# Mutating a nanobody against an Actinoplanes STAS domain-containing protein

Target, a STAS domain-containing protein from Actinoplanes: MDQEHFTISSQPCRLNPDGIRECLILLTGEVDLAARDELRDTLLAVIDRERPDQLVVDLAEVTFLDSEAIGALLDGYLATLITRTVFQLTNANTMIRRVLQILDLQELLCPGS

Starting nanobody, numbered sequentially like the target: QVQLQESGGGLVQAGGSLRLSCAASEHLSSGSPVGWFRQAPGKEREFVAAILLSGDYAYYADSVKGRFTISRDNAKRTQYLQMSSLKPEDTAVYYCAARTIRRGSSYNSAEEYWGQGTQVTVSS

None of these binders was made or tested, and every structure and binding effect described here is a prediction.

1. With Arg99 mutated to Glu in CDR3, the binder was expected to bind far less tightly than the starting design, which served as the first template. Arg99 had hydrogen-bonded to the backbone of the target's Thr80 and Thr85 and lain against its Leu81 and Arg84. The variant had no reliable docked structure, so its contacts could not be read. Glutamate cannot donate hydrogen bonds to backbone carbonyls as arginine does, which may explain the loss. The template was unchanged.

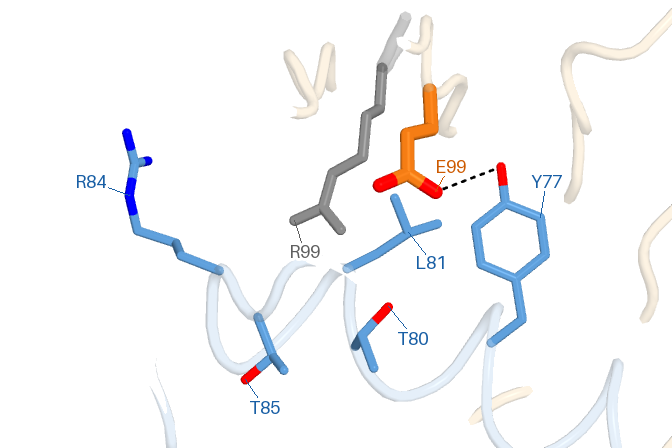
Arg99 to Glu near the target's Thr80, Leu81, Arg84 and Thr85, with the old side chain in gray, the new one in orange and target residues in blue. In every panel, a dashed line is a polar contact in that particular model; the discussion ignores those that don't recur across predictions.

2. Introducing Arg103 to Tyr in CDR3 lowered predicted binding, and the mutation was dropped. Both side chains rested on the target's Pro111, but the arginine's hydrogen bond to the backbone of target Leu109 gave way to one with the backbone of Glu107. Further along the loop, binder Tyr107 lost contact with target Gln54, and binder Asn108 lost its backbone hydrogen bond to target Gln88. The stiffer ring may have unsettled its neighbors.

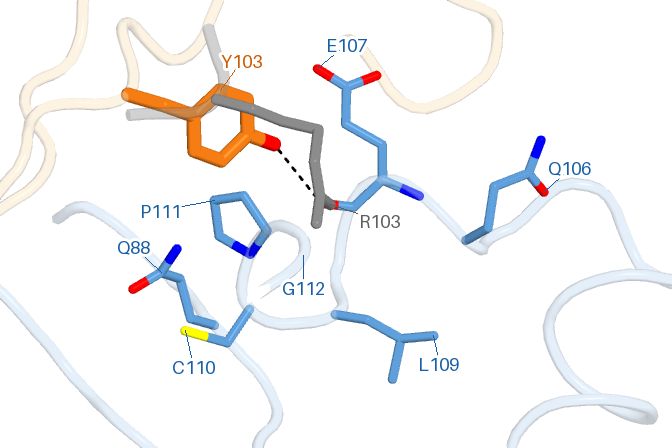
Arg103 to Tyr, with the target's Glu107, Leu109 and Pro111.

3. Ile101 to Thr, also in CDR3, was a probable impairment and was not kept. Isoleucine had packed against the target's Tyr77, whereas threonine only grazed Tyr77 and Glu107. Contacts from binder Pro33 to target Leu81 and from binder Tyr59 to target Ala79 also disappeared. Both amino acids branch at the beta carbon, so the difference probably lay in threonine's smaller, more polar surface.

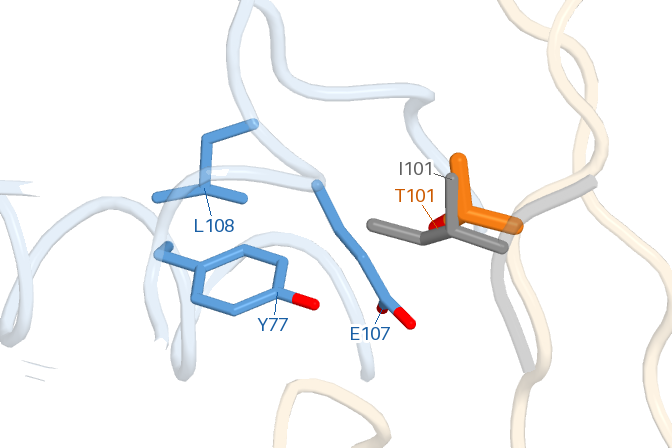
Ile101 to Thr, with the target's Tyr77, Glu107 and Leu108.

4. When the binder took on Glu112 to Ile in CDR3, its predicted engagement with the target was impaired. Glutamate had both lain against the target's Arg84 and formed a salt bridge with it. Isoleucine kept the packing but had no charge to offer, which suggested that the ion pair was the valuable part of this contact. Glu112 stayed.

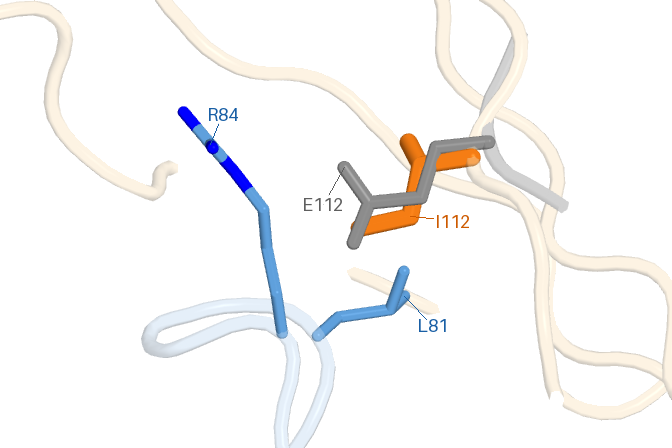
Glu112 to Ile, with the target's Leu81 and Arg84.

5. With Ser105 mutated to Tyr in CDR3, the binder was expected to bind about as tightly as before. Serine had only brushed the target's Pro111, and the much larger tyrosine did no more. A big side chain usually helps only if it has a surface to settle on, and this one apparently found none. The template kept its serine.

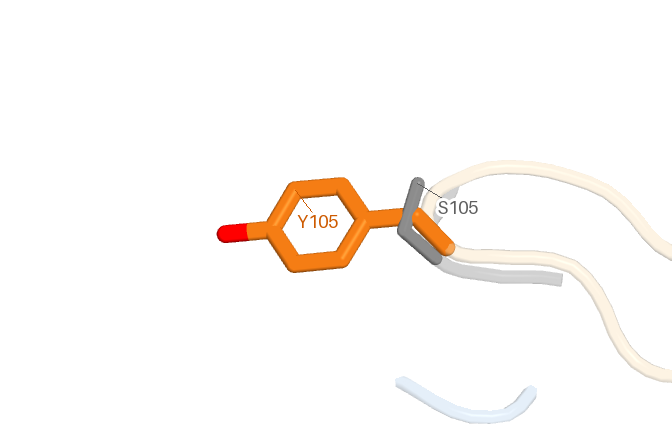
Ser105 to Tyr, with no target residue near enough to be drawn.

6. Introducing Pro33 to Ala in CDR1 raised predicted binding, and this variant became the template. Proline had touched Tyr77, Leu78 and Leu81 on a target helix, while alanine reached only Leu81. Binder Leu52 also lost contact with target Leu78, and binder Arg99 with target Arg84. These losses did not explain the gain. One possibility is that removing proline's ring, which restricts the backbone, let the loop sit more comfortably.

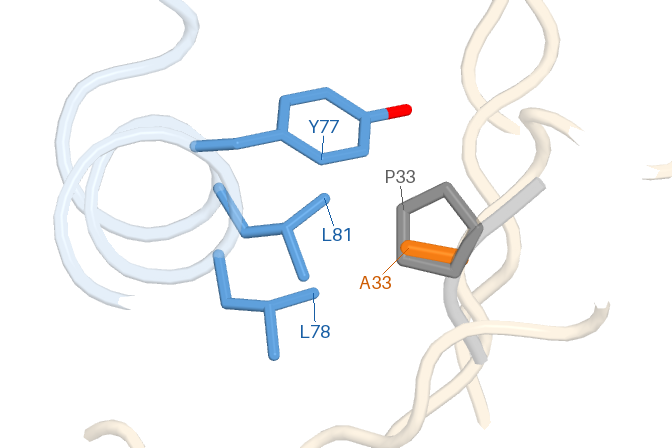
Pro33 to Ala, with the target's Tyr77, Leu78 and Leu81.

7. Arg99 to Gln, made on the Ala33 template, was a probable impairment, and a large one. Glutamine still packed against the target's Leu81 but made neither hydrogen bond to the backbone of Thr80 and Thr85. Other contacts shifted: binder Leu52 and Ile101 gained packing on target Leu78 and Tyr77, while binder Ser30 and Ser54 lost interactions with target Asp104. Since this replacement was neutral, the earlier glutamate result probably reflected more than a reversed charge. Arginine's long reach and hydrogen-bond donors seemed to matter, and it was retained.

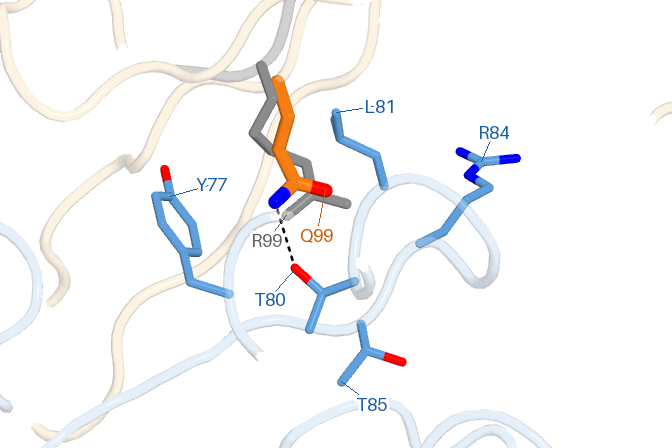
Arg99 to Gln, with the target's Thr80, Leu81, Arg84 and Thr85.

8. When the binder took on Ala58 to Thr in CDR2, its predicted engagement was enhanced, and the new template carried both Ala33 and Thr58. Either residue made only glancing contact with the target's Leu78, so the interface offered no direct explanation. Threonine favors extended backbone conformations and might have steadied the segment bearing binder Tyr57 and Tyr59, both of which did meet the target.

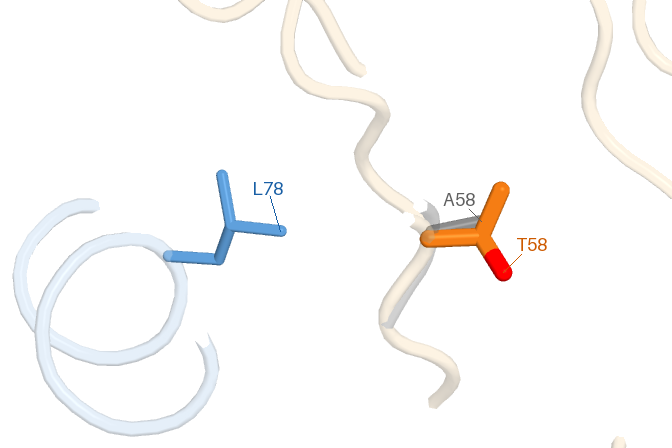
Ala58 to Thr, with the target's Leu78.

9. With Ser106 mutated to Arg in CDR3, the binder was expected to hold the target about as well as the template did. Serine and arginine alike only skimmed the target's Cys110 and Pro111, and the added charge found no partner. Like its neighbor at position 105, this residue seemed to lie at the margin of the interface. The mutation was not adopted.

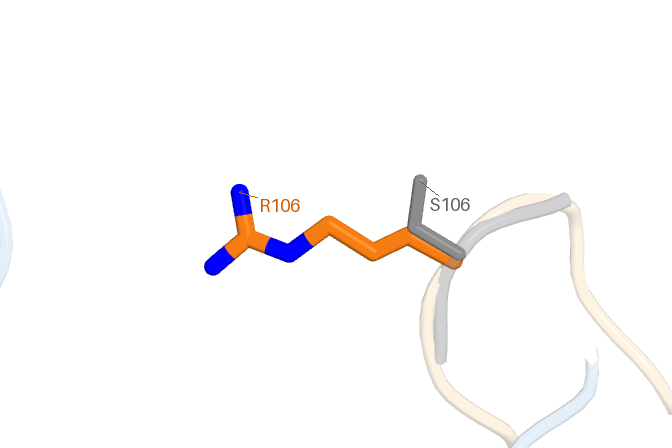
Ser106 to Arg, with no target residue within drawing range.

10. Introducing Arg99 to Gln, this time on the template with Thr58, lowered predicted binding. The drop was clear, though smaller than before. Glutamine again kept the contact with target Leu81 and gave up the hydrogen bonds to the Thr80 and Thr85 backbone, while binder Ala33 gained a contact with target Tyr77. Seeing the same loss in a second background strengthened the inference that those hydrogen bonds anchored the loop. Arg99 remained.

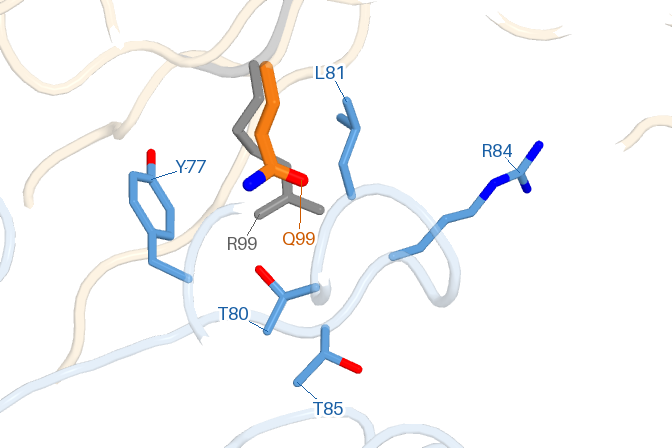
Arg99 to Gln in the Thr58 background, with the target's Thr80, Leu81 and Thr85.

11. Tyr57 to Arg in CDR2 was a probable wash. Tyrosine had hydrogen-bonded to the target's Asp75 and to the backbone of Gly71, and had packed along Gly71, Leu74, Asp75 and Leu78. Arginine kept the Gly71 bond and most of the packing, and formed a salt bridge with Asp75. It seemed to do much the same job by different chemistry; a salt bridge near solvent need not be worth more than the hydrogen bond it replaces. The template stayed as it was.

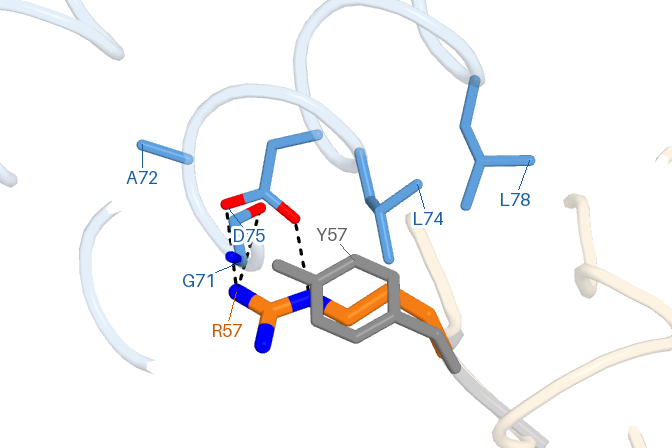
Tyr57 to Arg, with the target's Gly71, Leu74, Asp75 and Leu78.

12. When the binder took on Gly104 to Asp in CDR3, its predicted engagement was impaired, and the variant was set aside. Glycine had made slight contact with the target's Pro111, and aspartate made no lasting contact, although binder Asn108 gained packing on target Gln88. Such small changes hardly accounted for the result. Glycine can adopt backbone angles that strain other residues, and the loop may have needed that freedom.

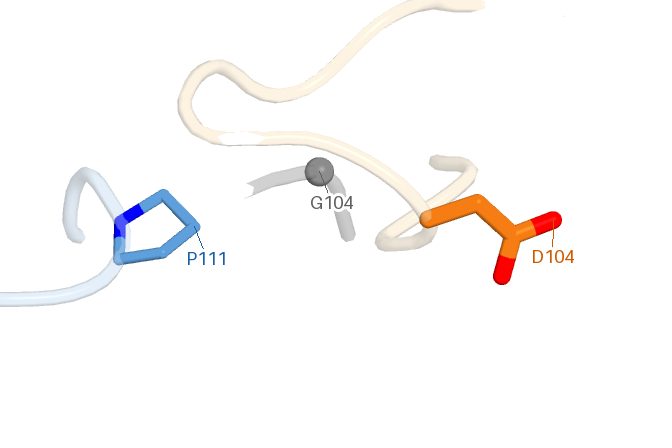
Gly104 to Asp, with the target's Pro111.

13. With Ser30 mutated to Lys in CDR1, the binder was expected to bind about as tightly as the template. Serine had packed against the target's Asp104 and hydrogen-bonded to its backbone. Lysine kept only the packing, forming no salt bridge despite the nearby acid, and binder Asn108 again picked up contact with target Gln88. The serine's hydrogen bond therefore looked dispensable, but with nothing gained overall, Ser30 was kept.

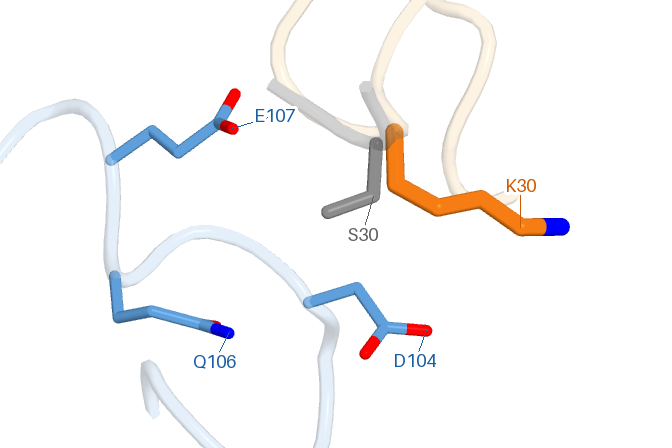
Ser30 to Lys, with the target's Asp104, Gln106 and Glu107.

14. Introducing Asn108 to Trp in CDR3 sharply lowered predicted binding. Asparagine had hydrogen-bonded through its own backbone to the target's Gln88, and had also bonded to the backbone of target Glu107 and Leu109. Tryptophan lost these bonds and instead spread across target Val86, Phe87, Gln88, Leu108 and Pro111. Binder Arg103 gained a hydrogen bond to the target's Glu107 backbone, but binder Ile101 and Tyr107 lost packing on target Leu108 and Gln88. Broad contact was apparently a poor substitute for well-placed hydrogen bonds, and Asn108 stayed.

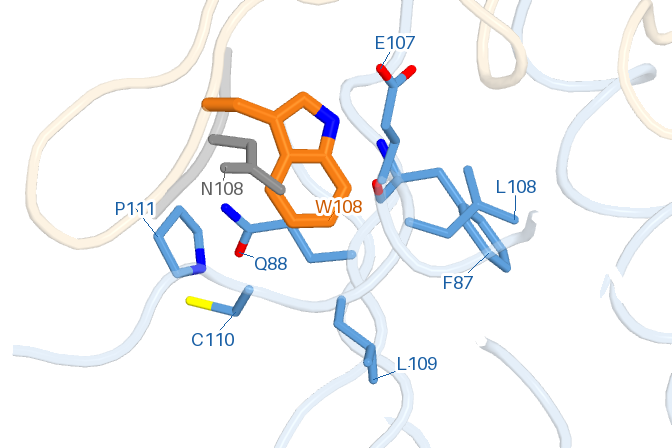
Asn108 to Trp, with the target's Phe87, Gln88, Glu107, Leu108, Leu109 and Pro111.

15. Ser54 to Asp in CDR2 was a probable impairment of large size. Serine had hydrogen-bonded to the backbone of the target's Leu103 and Asp104 and rested against Asp104, whereas aspartate held no stable contact. CDR1 also loosened, with binder Ser29 and Gly31 losing hydrogen bonds to target Glu107 and binder Ser30 losing its packing on target Asp104. Small gains by binder Arg99 and Asn108 did not compensate. The likely cause was the replacement of a hydroxyl donor with a negative charge beside an already acidic patch. The mutation was discarded.

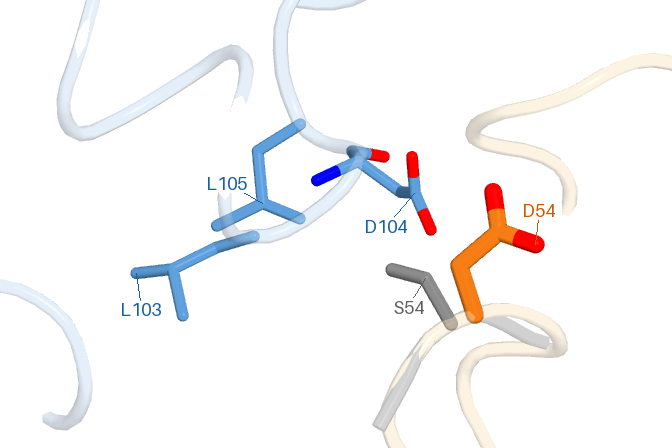
Ser54 to Asp, with the target's Leu103, Asp104 and Leu105.

16. When the binder took on Ala50 to Arg in CDR2, its predicted engagement was severely impaired, and no dependable binding pose emerged. Alanine had only lightly touched the target's Leu78 and Leu81, but light contact does not imply spare room. A long, charged side chain probably could not fit against these leucines, where it would also be shielded from water. The template kept Ala50.

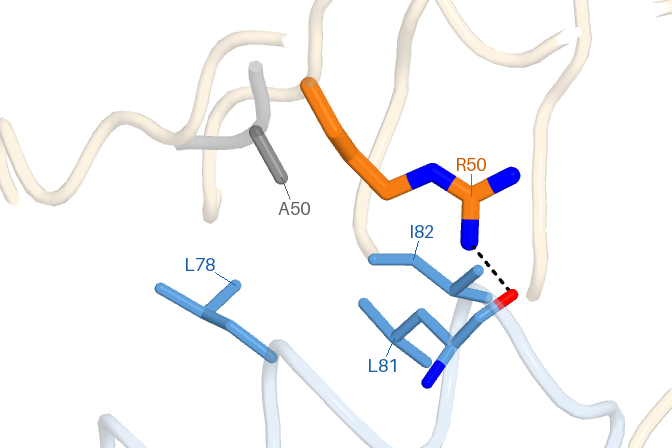
Ala50 to Arg, with the target's Leu78, Leu81 and Ile82.

17. With Tyr107 mutated to Lys in CDR3, the binder was expected to bind less tightly. In this template, tyrosine had packed against the target's Gln88 and Cys110. Lysine traded that packing for a salt bridge with target Glu22 and a hydrogen bond to target Gln54. The new polar contacts may not have repaid the cost of stripping water from a charge and ordering a flexible side chain. Tyr107 was retained.

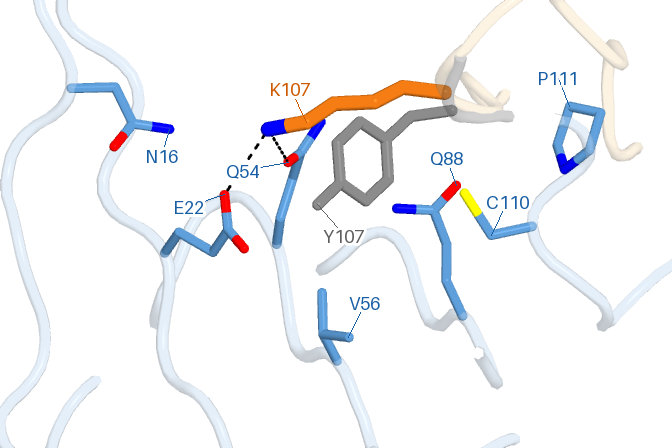
Tyr107 to Lys, with the target's Glu22, Gln54, Gln88 and Cys110.

18. Introducing Tyr57 to His in CDR2 raised predicted binding, and the variant became the template. Histidine kept the hydrogen bonds to the target's Asp75 and Gly71 backbone, along with the packing on Gly71 and Leu74, but no longer packed on Asp75 or Leu78. Tyrosine, arginine and histidine had all engaged Gly71 and Asp75, so those contacts could not explain the gain. The more compact side chain may simply have made them with less crowding.

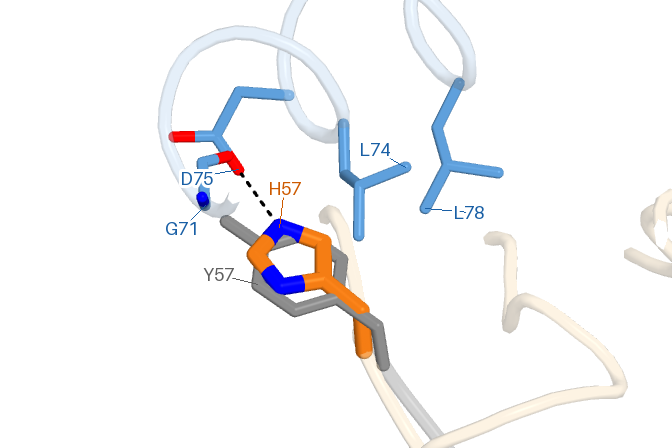
Tyr57 to His, with the target's Gly71, Leu74, Asp75 and Leu78.

The best design combined Pro33 to Ala, Ala58 to Thr and Tyr57 to His. It had a confidently modelled interface and was predicted to bind far better than the starting nanobody.

Final sequence: QVQLQESGGGLVQAGGSLRLSCAASEHLSSGSAVGWFRQAPGKEREFVAAILLSGDHTYYADSVKGRFTISRDNAKRTQYLQMSSLKPEDTAVYYCAARTIRRGSSYNSAEEYWGQGTQVTVSS

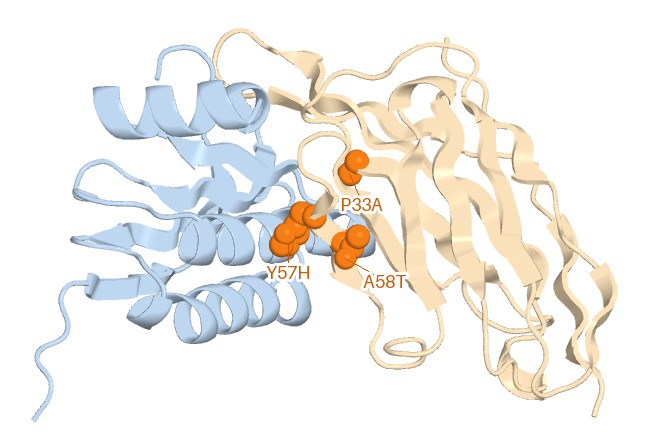
The final complex, with the target in pale blue, the binder in pale orange and the side chains that differ from the start as orange spheres.

Taken together, the predictions favored a binder that covered the target helix from Gly71 to Ile82 with nonpolar surface and made hydrogen bonds to the backbone around it. Binder Phe37, Phe47, Leu52 and Tyr59 supplied much of that cover, though none was varied. Alanine suited positions 33 and 50, and threonine suited 58. At 57, the favored residue was a compact histidine that could bond to target Gly71 and Asp75.

The strongest predicted preferences at polar sites were for binder Arg99 at the backbone of target Thr80 and Thr85, binder Asn108 at target Gln88, Glu107 and Leu109, and binder Ser54 beside target Asp104. The predictions also favored an acid at binder position 112 to pair with target Arg84, a hydrophobic side chain at 101, arginine at 103, glycine at 104 and tyrosine at 107. Binder positions 30, 105 and 106 tolerated the replacements tried. The changes to avoid were shortening Arg99 or reversing its charge, placing an acid at 54, putting a long charged residue at 50, and exchanging the hydrogen bonds of Asn108 for aromatic bulk.